A binder for this site on a bacterial guanylate cyclase domain-containing protein faces a chemically mixed surface. Aromatic and aliphatic side chains lie among acidic groups and loops rich in glycine and serine, and any polar group that the binder covers must give up its contact with water.

The target sequence is: MDFCHTHPGGAEVELSMLFVDVRGSSQLARQLGATAFGKLMNRFYKAASEVLVETDAYVDKFVGDEVIGLYLPVFTGSKHAALAIDAARRILKATGHQGPEGAWVPVGVGVHTGTAYVGTASGAEGSISDVTALGESVNVAARLSSAAAAGEALVSDAAWTASGMEDDVAVHREIELRGISGSVGVRVLGS

The starting design, a 65-residue minibinder, is: MDERDKRYVEKFKRYAENIPINYEDLEEDDDYALALVILAKMAKKDPELAIKRFERLVERIRENR

Modelled complex:
Amino acid sequence: MDFCHTHPGGAEVELSMLFVDVRGSSQLARQLGATAFGKLMNRFYKAASEVLVETDAYVDKFVGDEVIGLYLPVFTGSKHAALAIDAARRILKATGHQGPEGAWVPVGVGVHTGTAYVGTASGAEGSISDVTALGESVNVAARLSSAAAAGEALVSDAAWTASGMEDDVAVHREIELRGISGSVGVRVLGS
Amino acid sequence: MDERDKRYVEKFKRYAENIPINYEDLEEDDDYALALVILAKMAKKDPELAIKRFERLVERIRENR
């Protein structure tokens, strides 16, 4: 009486990924001091996480000055890329970048769609078994966020195509990303 | 699925006992099996969110059947 389990601890999946980072966080920390910077970062984490939860992302753990959302088709259905792009717009609004007083925290956003390994990782600090995404597509998403200016979201061509949005409704650029060979086509949202 | 993930999933099934679904059918599909692991981990921190996400997943399965 042996049970045969065919379900691995992870899988290669197509998904959309959103990274949002605070621009100039080291400089802000020096300017504000530890307590005020900590309060600012907690406010940022909360604002970003609320958008990610509302748009059906799995919110990954915070890593320094960034927040990561994973849009998994098993939860979002076919709308994973469209939801990630919607979240990018909402995060820029929630951080004040479209408001009359300007942003209360300067952020850049990256959105990418591609295949990654999604599974569990043991031995991580604080959590025994965290969900994680690994692969080149994850690196692309992270680099897009790092390349985005404050108030800007960079959405890869792959994410734009997967979302079903029309090709000519947003500014298109070719950019070079550190550690990624060749140029990456992106659509630019915000500012 | 390793033994720790199996235990988390079994605990999640207890949280979700009022949602009728055939778990053997779900667990035959690699994507749904992974989804159960993710839901189980979400439930450790936010069980209400995990239940809402599971309810929508179950409804989507039923609509596509």
């Amino acid at each position: 009486m042996d049970f045969c389990h065919t379900h691995p601890g992870g899988a290669e999946v197509e998904l959309s990924m959103l990274f949002v980072d605070v621009r100039g966080s080291s400089q802000l920390a020096r300017q504000l001091g530890a307590t005020a910077f900590g309060k600012l970062m907690n406010r940022f984490y909360k604002a970003a996480s609320e958008v990610l939860v509302e748009t059906d992302a799995y919110v990954d753990k915070f890593v320094g000055d960034e927040v990561i959302g994973l849009y998994l088709p098993v939860f979002t259905g076919s709308k994973h890329a469209a939801l990630a792009i919607d979240a990018a717009r909402r995060i820029l609004k929630a951080t004040g970048h479209q408001g009359p007083e300007g942003a209360w925290v300067p952020v850049g956003v990256g959105v990418h769609t591609g295949t990654a390994y999604v599974g569990t990782a043991s031995g991580a600090e604080g959590s025994i078994s965290d969900v994680t995404a690994l692969g080149e597509s994850v690196n692309v998403a992270a680099r897009l966020s790092s390349a985005a200016a404050a108030g800007e979201a960079l959405v890869s061509d792959a994410a734009w195509t997967a979302s079903g949005m029309e090709d000519d409704v947003a500014v298109h650029r070719e950019i070079e990303l550190r550690g990624i060979s060749g140029s990456v086509g992106v659509r630019v949202l915000g500012s | 699925m390793d033994e720790r993930d199996k235990r988390y999933v079994e605990k999640f099934k207890r949280y979700a006992e009022n949602i009728p679904i055939n778990y053997e059918d779900l667990e035959e599909d690699d994507d749904y099996a992974l989804a159960l692991v993710i839901l189980a981990k979400m439930a450790k921190k936010d069980p209400e969110l995990a239940i809402k996400r599971f309810e929508r997943l179950v409804e989507r399965i039923r609509e596509n059947r």

All structures and effects on binding described here are computed, not measured. Each variant is made from the incumbent, the best design so far, and compared with it.

The first variant is Y8L/D30R/D31N. Binder Y8, in helix 1, grazes target I128, while in helix 3, D30 brushes target H7 and D31 brushes V13 and V74. Predicted affinity is essentially unchanged, and the starting design stays. R30 rests against target A11, N31 remains marginal and L8 has no steady partner, so the swaps seem only to trade peripheral contacts.

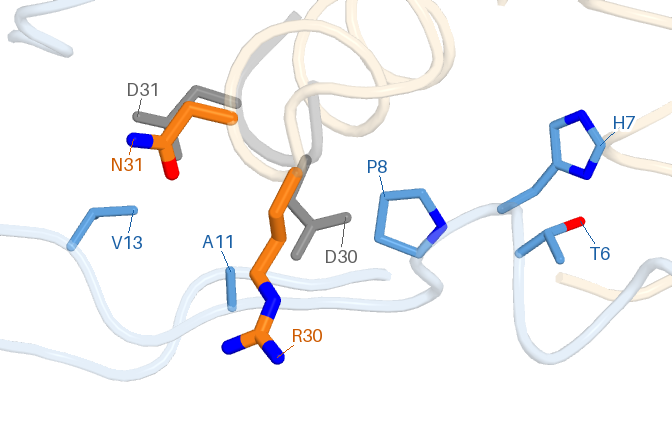
D30R and D31N near target H7, A11 and V13, with old side chains in gray, new ones in orange and target residues in blue. Here and below, any dashes link polar atoms that lie close in one sampled model; the description keeps to bonds found in a majority of the models.

L34R/L39V/R56Y replaces two helix 3 leucines, which lie against target V118 and F75 respectively, and a helix 4 arginine that forms a salt bridge with target D56. The result is a large predicted loss. R34 meets target G10 instead, V39 still reaches F75, and Y56 hydrogen-bonds to D56. New contacts with target T120 evidently do not compensate. Placing a charge at a nonpolar contact and removing an ion pair are both plausible costs.

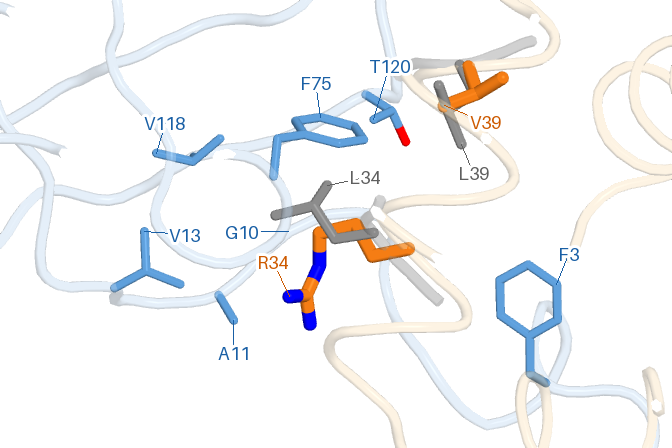
L34R and L39V with target G10, F75, V118 and T120.

In E28D/R56K, the helix 2 glutamate has no steady partner, and the arginine is the one paired with target D56. Computed binding holds about level, and the swaps are not kept. D28 also stays out of the interface, while K56 preserves the salt bridge, suggesting that either positive side chain can serve here.

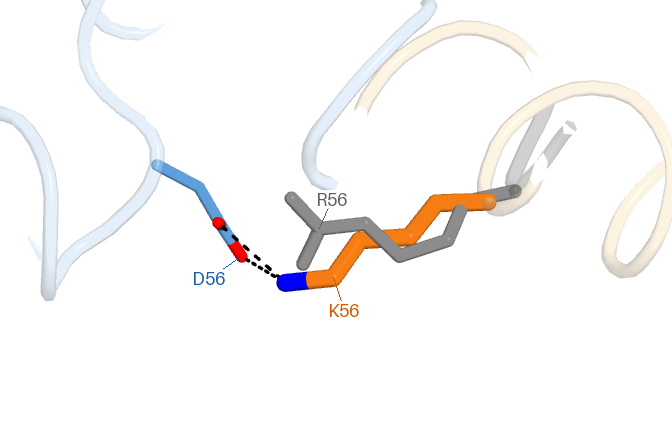
R56K beside target D56.

D29P/A35S/R60M alters a loop aspartate with no lasting contact, a helix 3 alanine set against target V74 and F75, and a helix 4 arginine that hydrogen-bonds to the F75 backbone and touches G77. The variant is predicted to bind far worse. It cannot be placed reliably on the target, so its contacts are unknown. A hydroxyl facing nonpolar groups, or a proline constraining the loop, could be responsible.

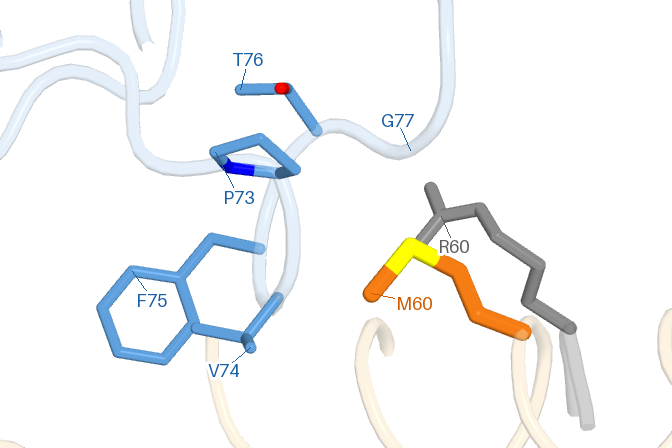
The R60M site with target F75, T76 and G77.

D31E/K45D changes opposite ends of helix 3, where D31 only skims target V13 and V74, and K45 lies near the like charge of target K61. Predicted affinity increases, and this variant becomes the incumbent. E31 settles against target V13, and D45 has no steady contact. In helix 1, D5 and Y8 gain hydrogen bonds to the target backbone at S129 and G126 respectively, and Y8 also meets S127. Longer reach and relief of charge repulsion may both help, but their effects cannot be separated.

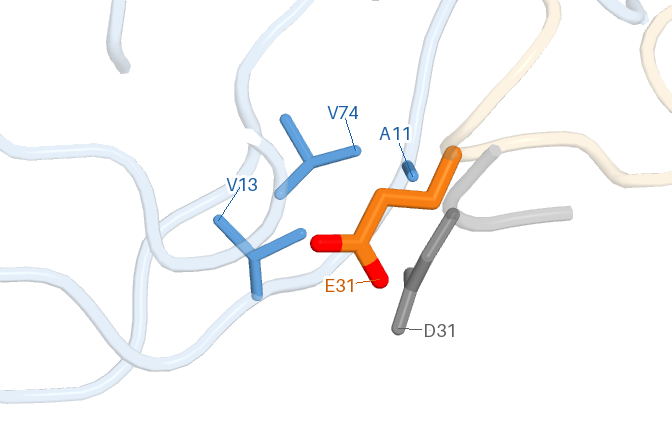
D31E with target A11, V13 and V74.

Next comes L39R/R53F. Binder L39 touches target F75, while R53, in helix 4, pairs with target D56 and hydrogen-bonds to the backbone of target V53 and A57. Computed binding goes down sharply, and no dependable arrangement of the complex emerges. Either swap could explain this, since one brings a charge to a nonpolar contact and the other removes a network of polar bonds.

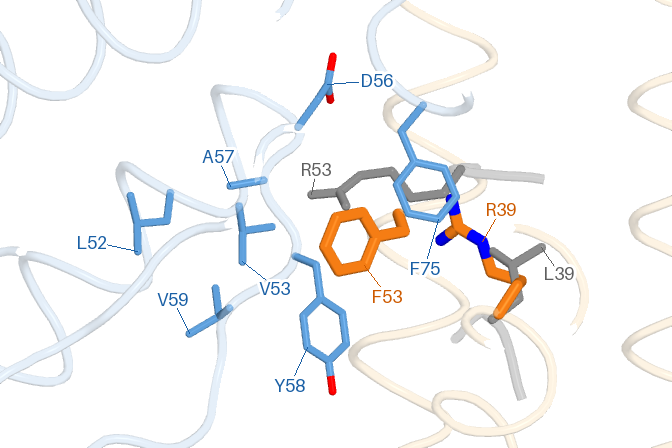
The R53F and L39R sites with target V53, D56, A57 and F75.

D2S/K41R/R60L involves a loop aspartate without a steady partner and two interface residues. In the incumbent, K41 of helix 3 pairs with target D130 and touches Y58, I128 and V131, while R60 bonds to the target F75 backbone and lies along T76 and G77. There is a predicted gain, and all three swaps are carried forward. R41 keeps the salt bridge and adds a hydrogen bond to target Y58, L60 covers target F75, T76 and G77, and S2 grazes target S129. The extra bonding capacity of arginine and the nonpolar surface of leucine are likely contributors, though neither is tested alone.

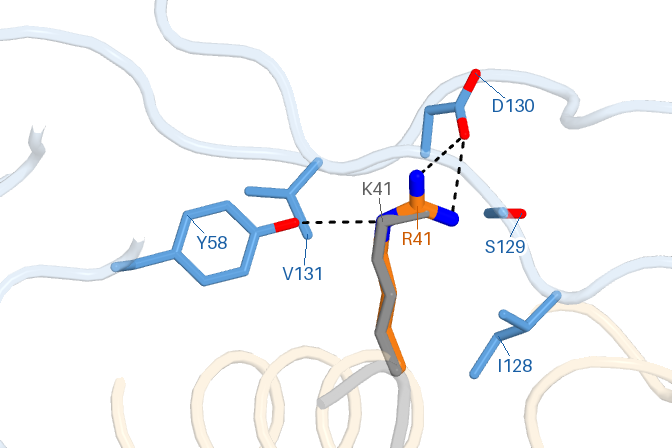
K41R among target Y58, I128 and D130.

In R4K/A35L, the helix 1 arginine lies along target G126 and S127, and the alanine faces target V74 and F75. The pair is predicted to destabilize the complex severely, leaving no trustworthy model of the contacts. Together with the earlier serine variant, this suggests that position 35 has room for little more than a methyl group, although both variants carry other swaps.

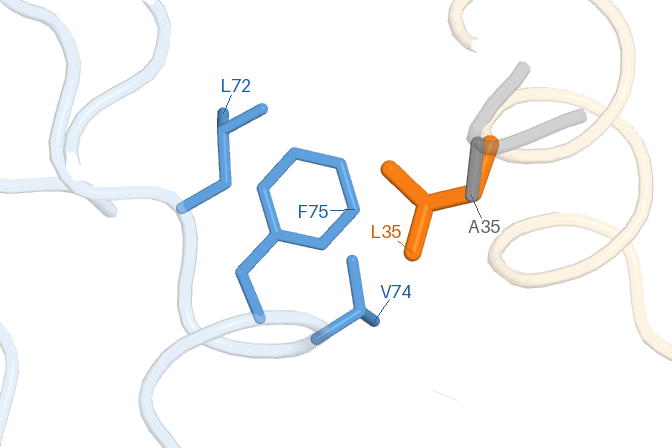
The A35L site with target L72, V74 and F75.

A50G/R56K/L57A lies wholly in helix 4, where A50 has no steady contact, R56 pairs with target D56, and L57 leans on target F75. Predicted affinity decreases greatly. K56 retains the salt bridge and the new alanine touches target V74 and F75, but binder D5 loses a hydrogen bond to target S129 and L34 loses target G119. Because R56K is tolerated earlier, reduced bulk at 57 or a helix-loosening glycine is the likelier cause.

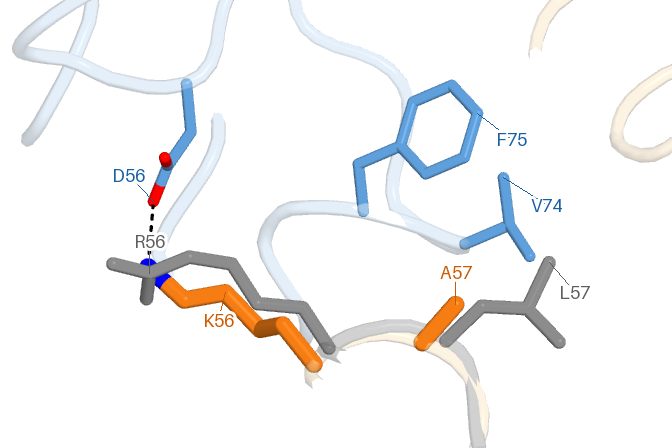
L57A and R56K with target D56, V74 and F75.

Y8F/L34I/K44R follows. Binder Y8 bonds to the target G126 backbone and rests on S127 and I128, L34 covers target V118 and G119, and K44 of helix 3 just reaches target S127. The predicted loss is large, and the binding geometry is unresolved. Chemically similar residues need not be interchangeable: phenylalanine lacks the hydrogen-bonding hydroxyl, and isoleucine branches closer to the backbone than leucine, either of which could matter.

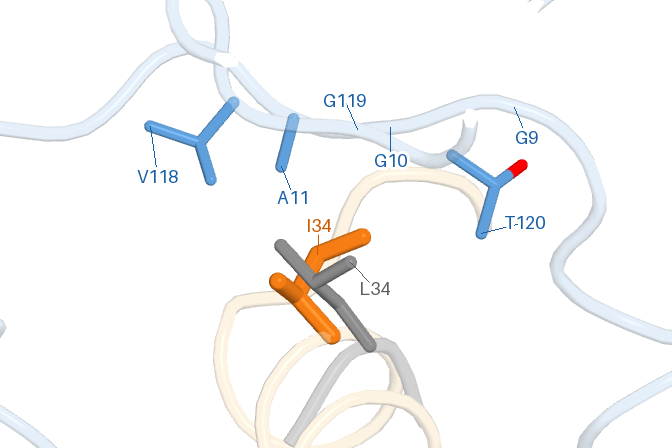
The L34I site with target V118, G119 and T120.

D5E/L57A lengthens the aspartate that bonds to both the backbone and side chain of target S129, and shortens the leucine beside target F75. Computed binding falls steeply. E5 has no lasting contact, while the alanine still touches F75. Elsewhere, binder L36 gains target F3 and L34 loses G119. A second loss involving L57A points to a need for bulk there, but the missing S129 bonds may also count.

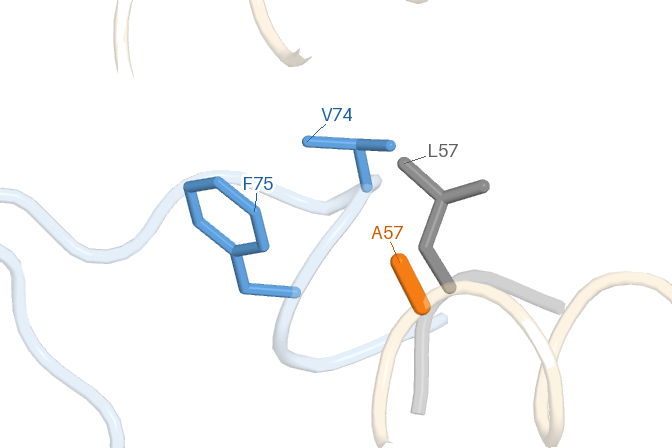
L57A beside target V74 and F75.

R4N/R53N replaces the arginine lying along target G126 and S127 and the one engaging target V53, D56, A57 and F75. This variant is predicted to bind worse. N4 keeps only G126 and N53 only F75, and binder L34 and L60 also shed contacts. Short, neutral asparagine probably cannot replace the salt bridge and backbone bonds of R53.

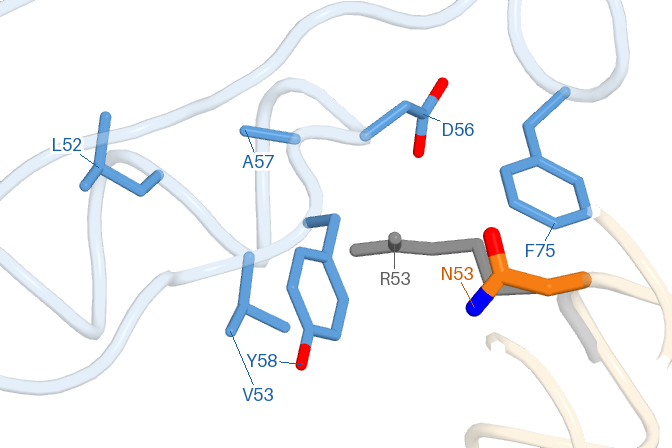
R53N with target V53, D56, A57 and F75.

D5L/L60E changes the aspartate bonded to target S129 and the leucine spanning target F75 to G77. Predicted affinity drops far below the incumbent's. L5 touches target T120 instead, and E60 only skims G77. Each swap plausibly mismatches its surroundings, with a hydrocarbon replacing hydrogen bonds and a carboxylate replacing nonpolar contact.

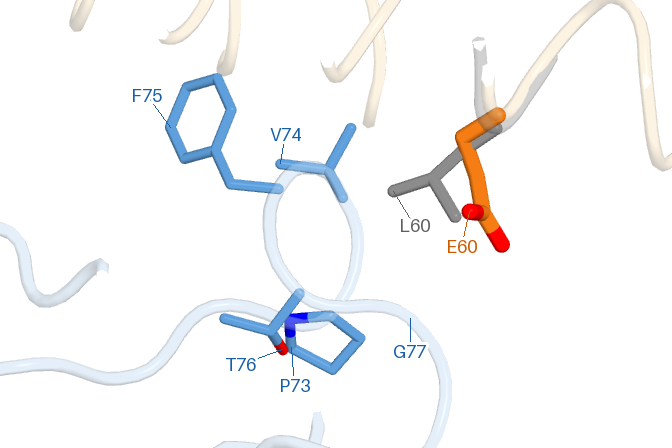
L60E with target F75, T76 and G77.

In R4Y/L57K, the outgoing arginine contacts target G126 and S127, and the leucine contacts target F75. The swaps are predicted to destabilize the complex greatly, and the binder's placement becomes uncertain. A poor fit for charged lysine would agree with the alanine variants in suggesting that position 57 needs nonpolar bulk, though the tyrosine may contribute.

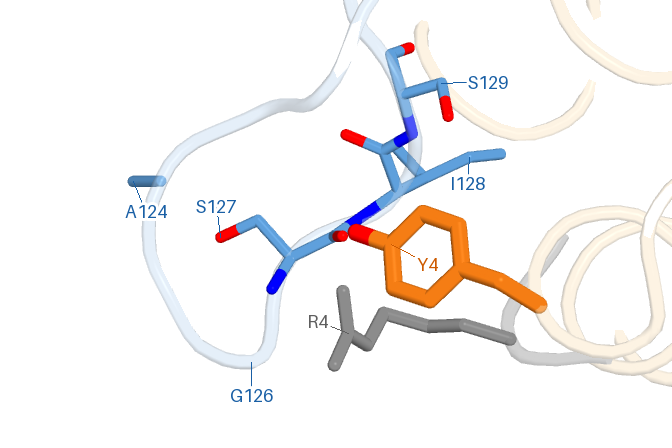
R4Y, with the variant overlaid on the incumbent's pose, near target G126, S127 and I128.

Y8H/M42A exchanges the tyrosine on the target's G126 to I128 loop and the helix 3 methionine against target Y58. A large predicted loss results. Neither new residue holds a steady contact. Binder R41 gains target T120, but D5 loses a hydrogen bond to target S129, and R53 loses its salt bridge and its contact with target F75. The smaller side chains appear to loosen the interface well beyond their own positions.

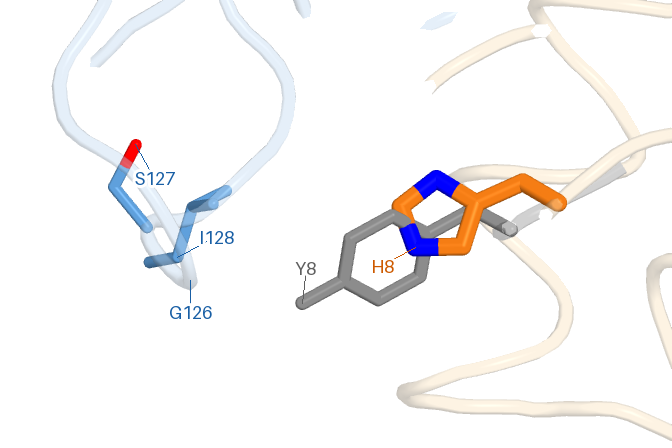
Y8H with target G126, S127 and I128.

The best design overall carries D2S/D31E/K41R/K45D/R60L and is predicted to bind far better than the start, with a confidently modelled interface.

Its sequence is: MSERDKRYVEKFKRYAENIPINYEDLEEDDEYALALVILARMAKDDPELAIKRFERLVELIRENR

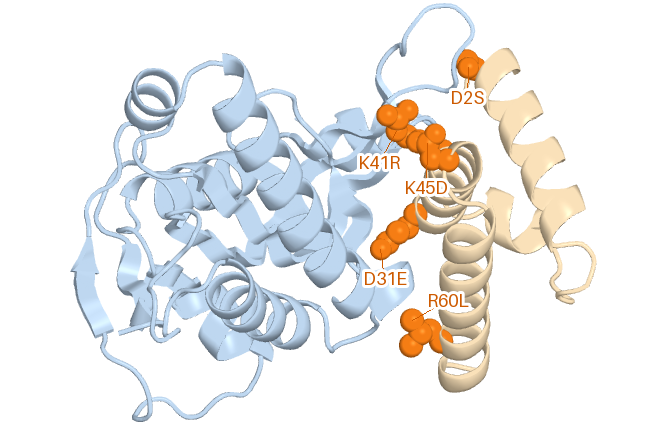
The final complex, with the target in pale blue, the binder in pale orange and side chains that differ from the start as orange spheres.

For this target, the predictions favor a nonpolar center on binder helices 3 and 4. Y32, a small A35, I38, L39 and leucines at 57 and 60 surround target V74 and F75, while L34 covers target V118 and M42 meets target Y58. Around this center they favor long, positive side chains: R41 for target D130 and Y58, R53 for target D56 and the nearby backbone, and arginine or perhaps lysine at 56. At the rim, they favor D5 and Y8 as hydrogen-bonding partners for the target's G126 to S129 loop, E31 against target V13, and no positive charge at 45 near target K61.

Since the swaps always come in groups, each preference is an inference. On that basis, the predictions disfavor charge at binder positions 34, 39 and 57, an acid at 60, anything larger than alanine at 35, shorter side chains at 42, 53 and 57, and even conservative swaps that break the hydrogen bonds of D5 and Y8.